A binding site lined with both acidic and basic side chains poses an awkward chemical problem. Charged groups are comfortable in water, so a binder that covers them must offer suitable partners in return, while also fitting the small nonpolar patches between them. Here such a site lies on an FeoA-like domain-containing protein from Halobacteriaceae, a family of salt-loving archaea, and the binder is a nanobody.

Target sequence: MNSSEESGTVVAEMEAGQTGRIERVGAEIRKQVTSMGVRPGQELEFHTKQPFNGPVVVSVGHSMTSLSREYARQIIVSLE

Starting nanobody: QVQLVETGGGLVQAGGSLRLSCAASGRSISGYIMAWFRQAPGTEREFVALIYTDGGTRYADSVKGRFVISRDNDKNMAYLQMNSLKSEDTAIYYCGAVHSRDVDGLFEPEGYRYWGQGTQVTVSS

Predicted starting complex, target first:
């Protein structure tokens, strides 16, 4: 798992057990994911990624949620 | 620094096919989202297709089902297979790239950091 010091890490490229603070959410998905608690400043923990372009399972804050791969490609975290 | 060079444009009859290539140098494209945009005279550069680092793709509605974007990270190449071409597809086609960590605004030209010079595609009736 690689990250840039200033650019962060893409959620779709995280590995199981990694955690990070959400830094940025892509403009195209921002409205939809905000209702799921996905917003800058929230903590995110990556649990698993389903195969064949399937969703990823993460925890955001205190809630576990499933994100489409498309959404996960547009959420950037700063790894902790 | 990533340098991009498009090739494969030309003149083709409506209903025909062309394959565009985008050769990258300077860095591996394996961490980059690659995209094709096009610009007809008197218009803004418009989104055609993109391919994520993991191979997932998105297409503009006007080309869906006719165009196929692909990548070959080992050769540092991206491609656009264009089938069932129409006169409306006539444009200069540009290859663009942005690192996956820098994603924002992928369907707009401003979402991409690196661009090629473009290659002309002309579809005759």
């Amino acid at each position: 798992m690689n990250s840039s010091e200033e650019s962060g890490t893409v959620v779709a490229e995280m590995e199981a057990g990694q955690t990070g603070r959400i830094e940025r959410v892509g403009a195209e998905i921002r409205k939809q994911v905000t209702s799921m608690g996905v917003r800058p400043g929230q903590e995110l923990e990556f649990h698993t990624k389903q195969p064949f372009n399937g969703p990823v399972v993460v925890s955001v804050g205190h809630s576990m949620t499933s994100l489409s791969r498309e959404y996960a490609r547009q959420i950037i975290v700063s790894l902790e | 620094q990533v340098q991009l060079v498009e090739t494969g444009g030309g003149l083709v009859q409506a209903g025909g096919s062309l394959r565009l290539s985008c050769a990258a140098s300077g860095r591996s494209i394996s961490g980059y989202i690659m995209a094709w945009f096009r610009q007809a005279p008197g218009t803004e550069r418009e989104f055609v297709a993109l391919i994520y680092t993991d191979g997932g793709t998105r297409y503009a509605d006007s080309v869906k089902g006719r165009f196929v974007i692909s990548r070959d990270n080992d050769k540092n190449m991206a491609y656009l297979q264009m089938n069932s071409l129409k006169s409306e597809d006539t444009a200069i086609y540009y290859c663009g790239a942005v690192h996956s960590r820098d994603v924002d605004g992928l369907f707009e030209p401003e979402g991409y950091r690196y661009w090629g010079q473009g290659t002309q595609v002309t579809v005759s009736s």

Every structure here is a computed model of the two proteins together, and every binding outcome is a prediction drawn from such models. Numbering runs sequentially along each chain, without an antibody numbering scheme. Swaps are always in the binder, and each variant is compared with the reference, the best design so far.

Binder Y52, in CDR2, hydrogen-bonds to target E70 and rests against E70 and R73, while D104, in CDR3, hydrogen-bonds to the backbone of target A27. What happens with Y52L and D104L together?

Prediction: The modelled interface deteriorates, and the variant finds no reliable placement. Leucine cannot make either side-chain hydrogen bond, a plausible cost, though the two swaps cannot be judged separately.

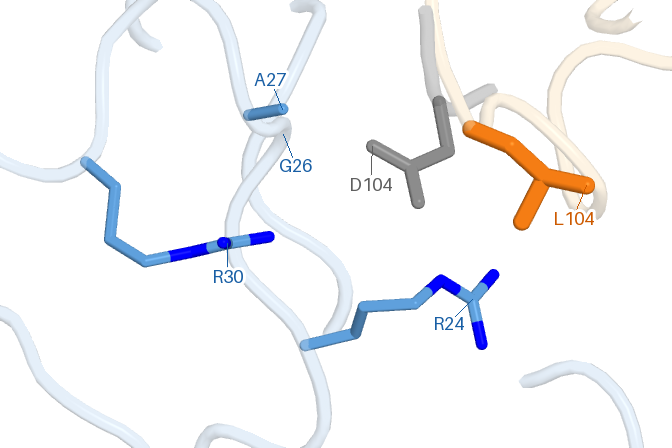
D104L is overlaid on the reference pose near target R24, G26, A27 and R30, with the old side chain gray, the new one orange and target residues blue. Each close-up shows one of several predicted models, with close polar atoms joined by dashes; the text follows the consensus of the predictions, so the two can differ.

Binder D54 forms salt bridges with target R69 and R73. How does D54S fare alongside Y52F, which removes the hydroxyl from the tyrosine facing target E70?

Prediction: The modelled interface deteriorates, leaving the binding position uncertain. The ring survives, but losing the hydroxyl, the negative charge or both probably weakens the hold of CDR2.

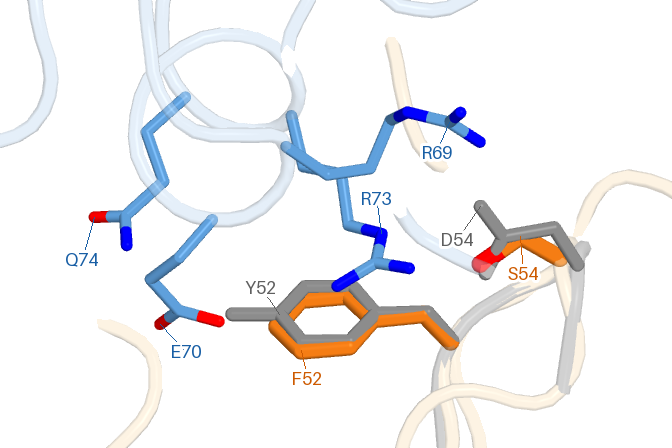
Y52F and D54S are overlaid on the reference pose beside target R69, E70, R73 and Q74.

Suppose Y52E replaces the ring lying against target E70 and R73, and D102W enlarges a residue that only grazes target R24. What follows?

Prediction: No dependable complex emerges, and the modelled interface deteriorates. Glutamate at 52 could be repelled by target E70, although the bulky tryptophan may also contribute.

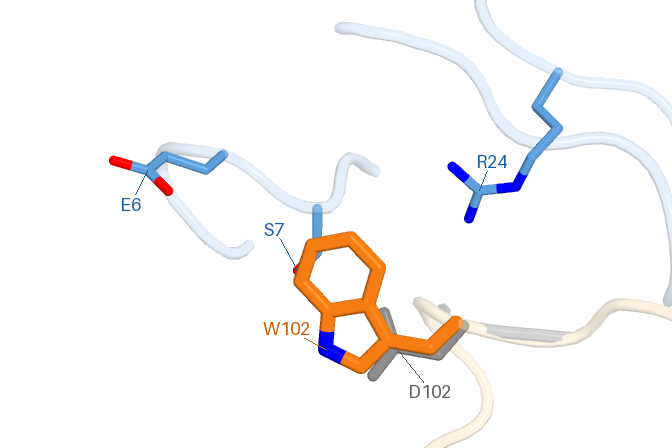
D102W is overlaid on the reference pose near target E6, S7 and R24.

Binder R58 leans on target E70 and forms a salt bridge with it, and S100 hydrogen-bonds to target E13. What do R58I and S100G do?

Prediction: This pair makes the modelled interface deteriorate, with no settled pose. Each swap removes a polar partner for a target glutamate, so either could be responsible.

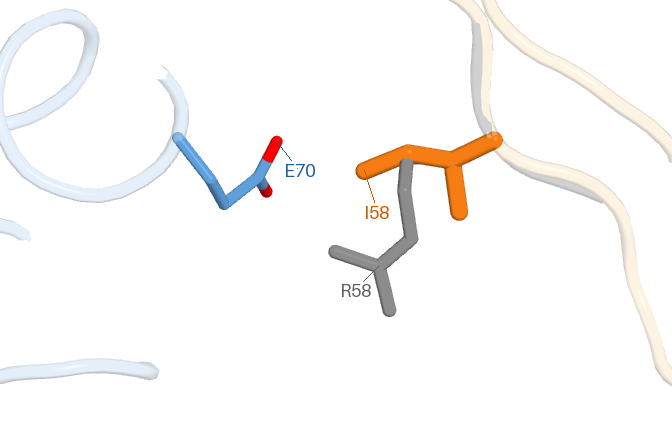
R58I is overlaid on the reference pose next to target E70.

D54Q neutralizes the partner of target R69 and R73, while S100R puts a positive charge where serine meets target E13. How does this exchange work out?

Prediction: The modelled interface deteriorates, and the binder cannot be placed with confidence. Any attraction to target E13 may be outweighed by the lost salt bridges or by arginine's bulk.

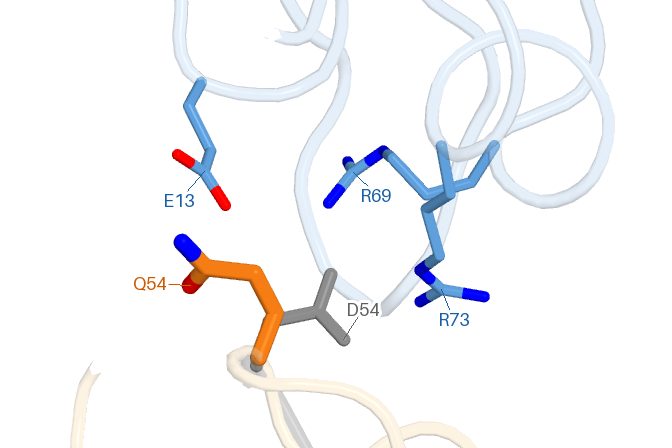
D54Q is overlaid on the reference pose among target E13, R69 and R73.

Binder G105 hydrogen-bonds to target E28 through its backbone. What happens when G105Y installs a large aromatic side chain?

Prediction: The modelled interface improves greatly, and this variant becomes the reference. The tyrosine settles against target A27. Elsewhere, binder Y52 gains a hydrogen bond to target Q74, D54 lies against target R73, and D104 adds a backbone-to-backbone hydrogen bond with target A27, while S100 loses its bond to target E13. The ring probably covers a small nonpolar patch, and replacing flexible glycine may steady the loop.

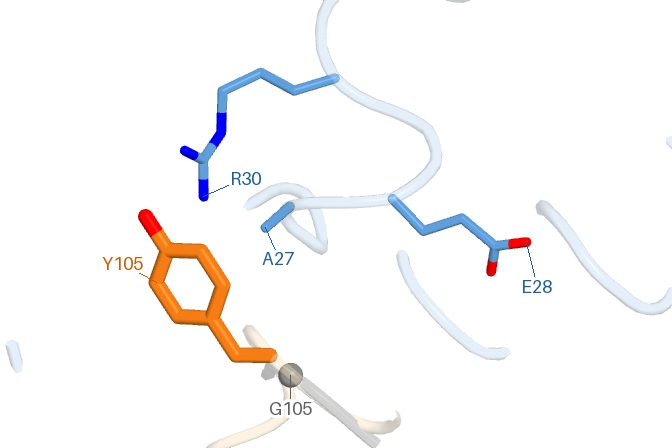
G105Y is shown with target A27, E28 and R30.

In this reference, binder D54 pairs with target R73, and D104 both hydrogen-bonds to target A27 and forms a salt bridge with target R30. What comes of D54Q with D104I?

Prediction: The modelled interface deteriorates sharply, and no trustworthy pose remains. Both acids facing target arginines are gone, a likely cause, but their shares of the loss are unknown.

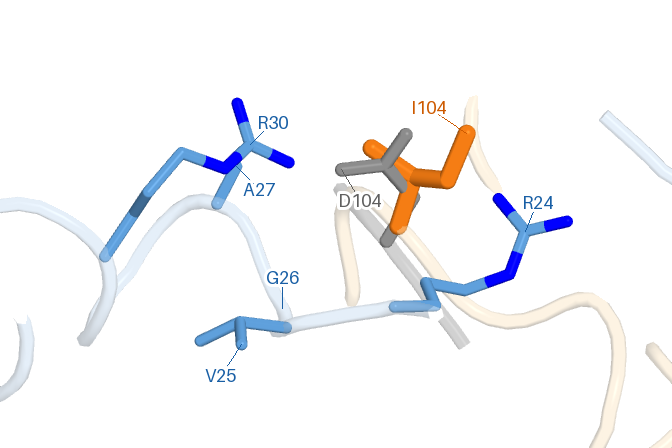
D104I is overlaid on the reference pose near target R24, A27 and R30.

Binder H99 makes no consistent contact with the target. What does H99E change?

Prediction: The deterioration of the modelled interface is large, and the placement becomes unreliable. Contacts do not explain this. The histidine may support the shape of CDR3, or extra negative charge may be unwelcome near an acid-rich target.

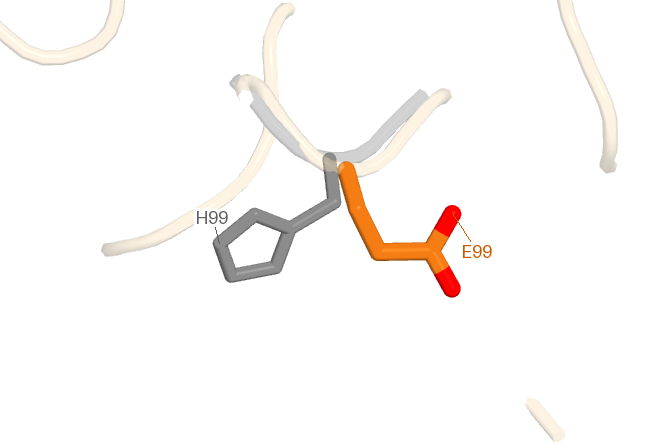
H99E is overlaid on the reference pose, with no target residue close enough to draw.

D104E keeps the charge but lengthens the residue that engages target A27 and R30. Does the extra carbon matter?

Prediction: The modelled interface holds about level, so the reference stays. Glutamate keeps the backbone bond to target A27 and the R30 salt bridge, gives up the side-chain bond to A27, and touches target R24. That arginine also gains a salt bridge from binder D102 and a backbone hydrogen bond from V103, while V103 loses contact with target I76. The gains and losses appear to cancel.

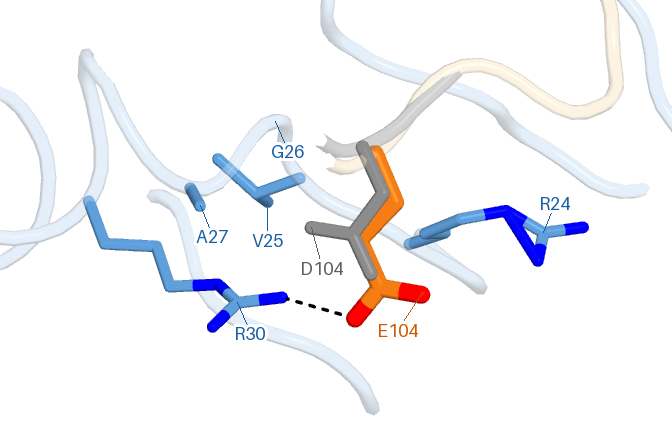
D104E is shown with target R24, A27 and R30.

Binder S100 now only brushes target V10 and I76. What happens when S100A removes its hydroxyl?

Prediction: The modelled interface is essentially unchanged, and the swap is not kept. Alanine makes the same faint contacts, suggesting that the hydroxyl is dispensable in this reference.

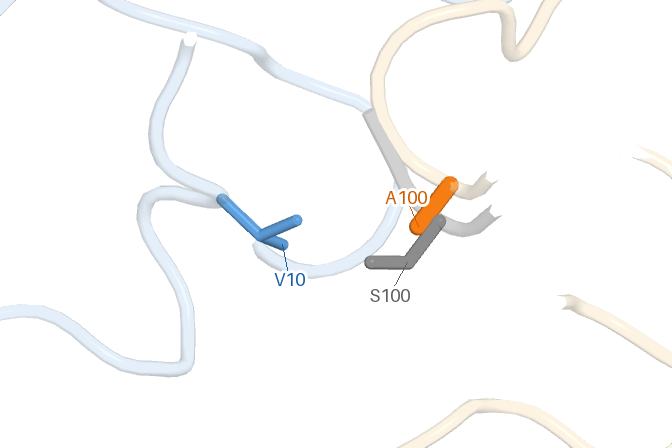
S100A is shown beside target V10.

Binder D54 rests against target R73 and pairs with its charge. How does the longer acid of D54E compare?

Prediction: The modelled interface deteriorates severely, with no convincing pose. Since the charge is preserved, reach and geometry probably matter. Aspartate may hold its carboxylate just where the arginine needs it.

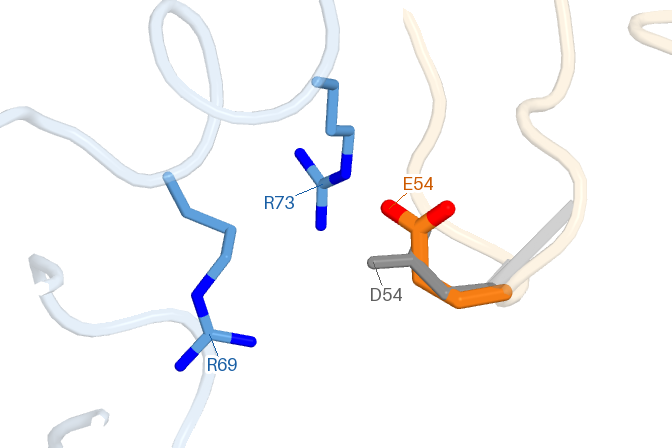
D54E is overlaid on the reference pose beside target R69 and R73.

Binder Y52 hydrogen-bonds to target E70 and Q74, and R58 forms salt bridges with target E28 and E70. What is the effect of Y52F with R58K?

Prediction: The modelled interface deteriorates. Phenylalanine lies against target R73 and Q74 without the hydrogen bonds, and lysine keeps E70 but loses E28. Either loss could matter, since a bare ring cannot replace a hydroxyl, and lysine's compact charged tip spans partners less readily than arginine's broad one.

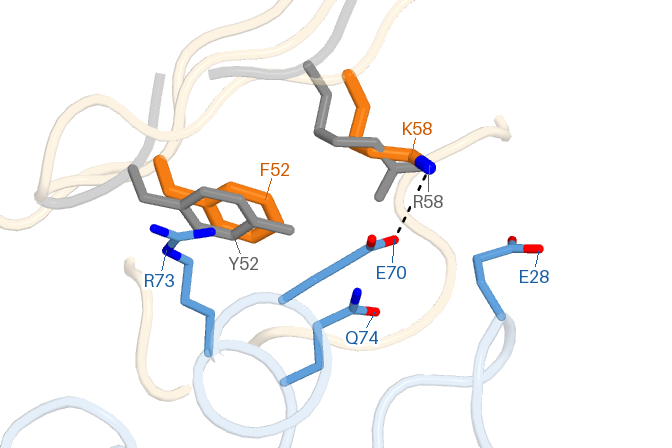
Y52F and R58K are shown with target E28, E70, R73 and Q74.

Binder G56 sits at the fringe of target R73, and F107 lies against target E28. What if G56K and F107W enlarge both?

Prediction: A steep deterioration of the modelled interface leaves the pose unresolved. Lysine might repel target R73 or disturb a turn that needs glycine, and tryptophan might crowd its neighbors. The variant cannot distinguish these possibilities.

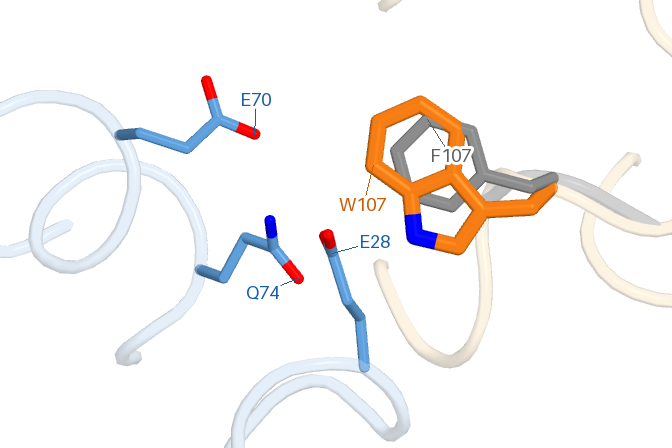
F107W is overlaid on the reference pose near target E28, E70 and Q74.

Binder L106 rests on target Q74, and Y52 contacts target E70, R73 and Q74. How does Y52E fare when paired with L106V?

Prediction: The modelled interface deteriorates greatly, and no firm placement is found. As before, glutamate at 52 removes the ring and brings like charge toward target E70. The shorter valine may also fall short of Q74.

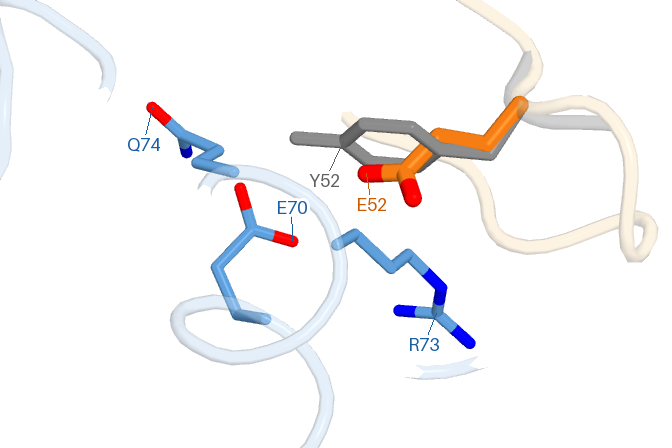
Y52E is overlaid on the reference pose beside target E70, R73 and Q74.

Binder Y105 covers target A27. What happens when Y105A trims it to a methyl group?

Prediction: The modelled interface deteriorates. Alanine makes only glancing contact with target A27 and E28, and binder R58 loses its salt bridge to E28. This suggests that the large side chain itself contributes, beyond any stiffening from replacing glycine.

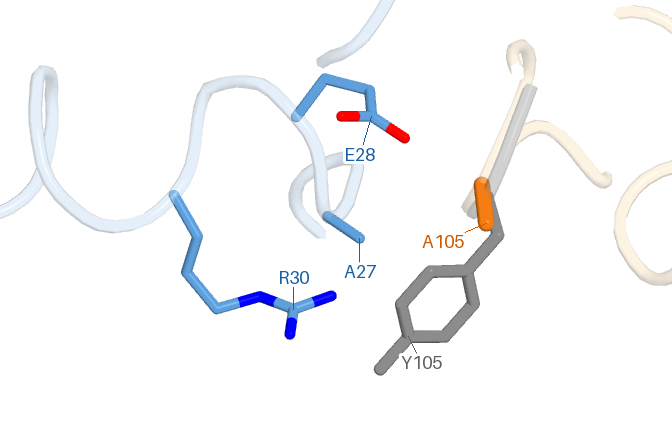
Y105A is shown with target A27, E28 and R30.

D102Y puts a ring at a position that skims target R24, while F107L removes the ring lying on target E28. Where does that leave the complex?

Prediction: The modelled interface deteriorates markedly. Tyrosine reaches target N2, but leucine has no lasting contact, and binder Y52 loses its hold on target E70 and its hydrogen bond to Q74. One or both CDR3 swaps seem to unsettle CDR2 as well.

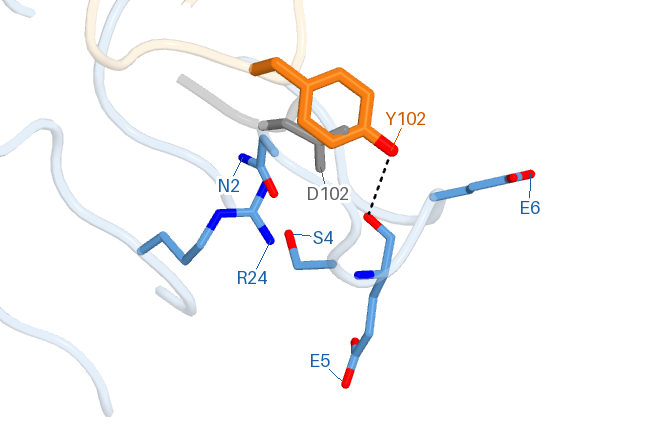
D102Y is shown with target N2, S4, E5, E6 and R24.

Binder R58 spans target E28 and E70. What does R58I do on its own?

Prediction: Here the modelled interface deteriorates by a wide margin. Isoleucine still touches target E70, but the salt bridges vanish. Nonpolar contact appears to be a poor substitute for a positive charge between these acids.

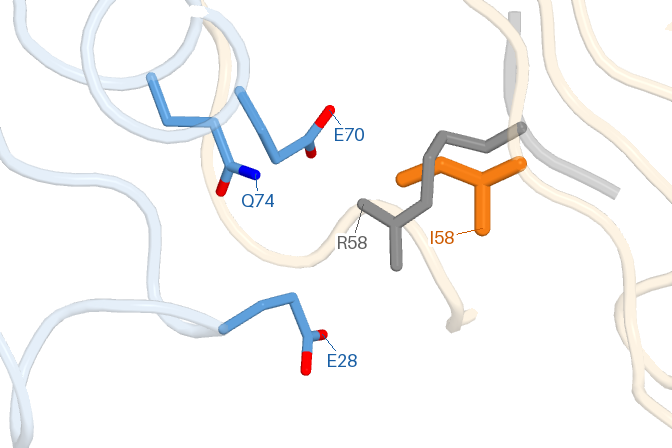
R58I is shown with target E28, E70 and Q74.

Binder S100 has only slight contact with target V10 and I76. How does S100G fare alone?

Prediction: The modelled interface deteriorates. The faint contacts persist, but binder D104 loses its backbone-to-backbone bond with target A27. Because alanine is tolerated here, the likely cause is glycine's flexibility loosening CDR3.

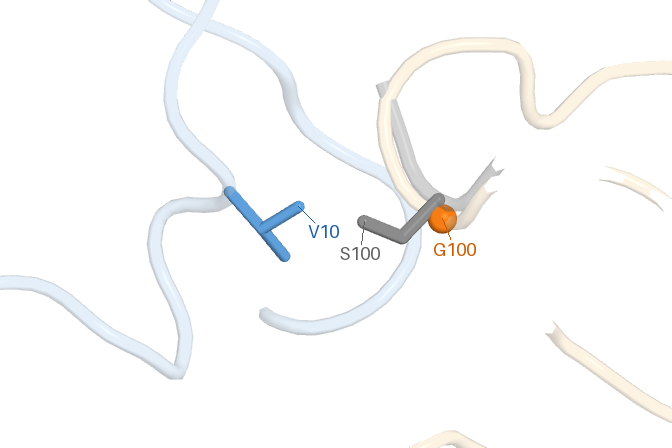
S100G is shown beside target V10.

Binder V98 has no steady contact with the target, whereas D104 engages target A27 and R30. What results from combining V98I with D104E?

Prediction: The modelled interface improves, and both swaps enter the reference. Isoleucine makes no steady target contact either, and glutamate retains only the backbone bond to A27, so these contacts do not explain the gain. Since D104E alone changes little, V98I may help by supporting the base of CDR3, perhaps only in combination with the glutamate.

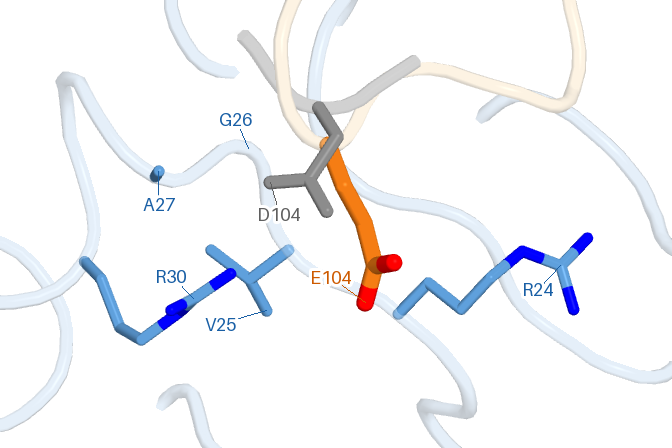
D104E is shown with target R24, G26, A27 and R30.

This last reference is the best design overall. It carries V98I, D104E and G105Y, and its modelled interface is confidently placed and greatly improved over the start.

Final nanobody: QVQLVETGGGLVQAGGSLRLSCAASGRSISGYIMAWFRQAPGTEREFVALIYTDGGTRYADSVKGRFVISRDNDKNMAYLQMNSLKSEDTAIYYCGAIHSRDVEYLFEPEGYRYWGQGTQVTVSS

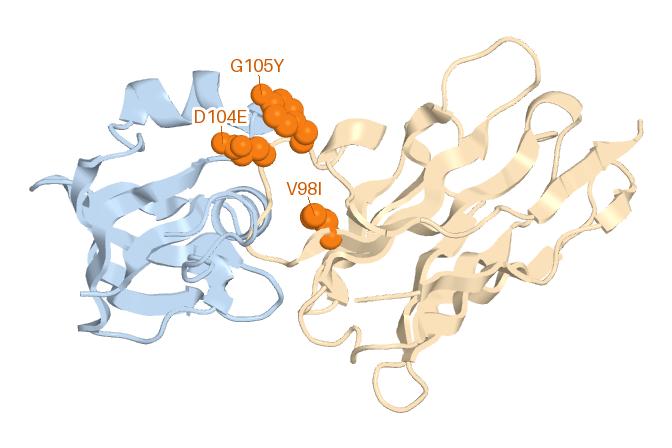
The final complex shows the target in pale blue, the binder in pale orange and the changed side chains as orange spheres.

For this target, the predictions favor a precise polar arrangement in CDR2. Tyrosine at 52 offers a ring to target E70 and R73 and hydrogen bonds to E70 and Q74. The short acid at 54 pairs with target R73, and arginine at 58 links target E28 and E70. Binder T53 adds a hydrogen bond to target E13.

In CDR3, they favor a large side chain, tyrosine among those tried, at 105 over target A27. Either acid serves at 104, where the backbone bond to A27 persists even when the R30 salt bridge does not. The favored design also keeps nonpolar V103 against target Q74 and I76, L106 against Q74, and F107 against E28, although none is tested alone. Residues with little or no contact seem to matter too, with histidine favored at 99, serine or alanine at 100, and isoleucine at 98 alongside E104.

The predictions disfavor lengthening the acid at 54, removing the charge at 58, placing glutamate at 99 or glycine at 100, and shrinking 105. Every variant that replaces Y52 also fares worse, though always in company with another swap.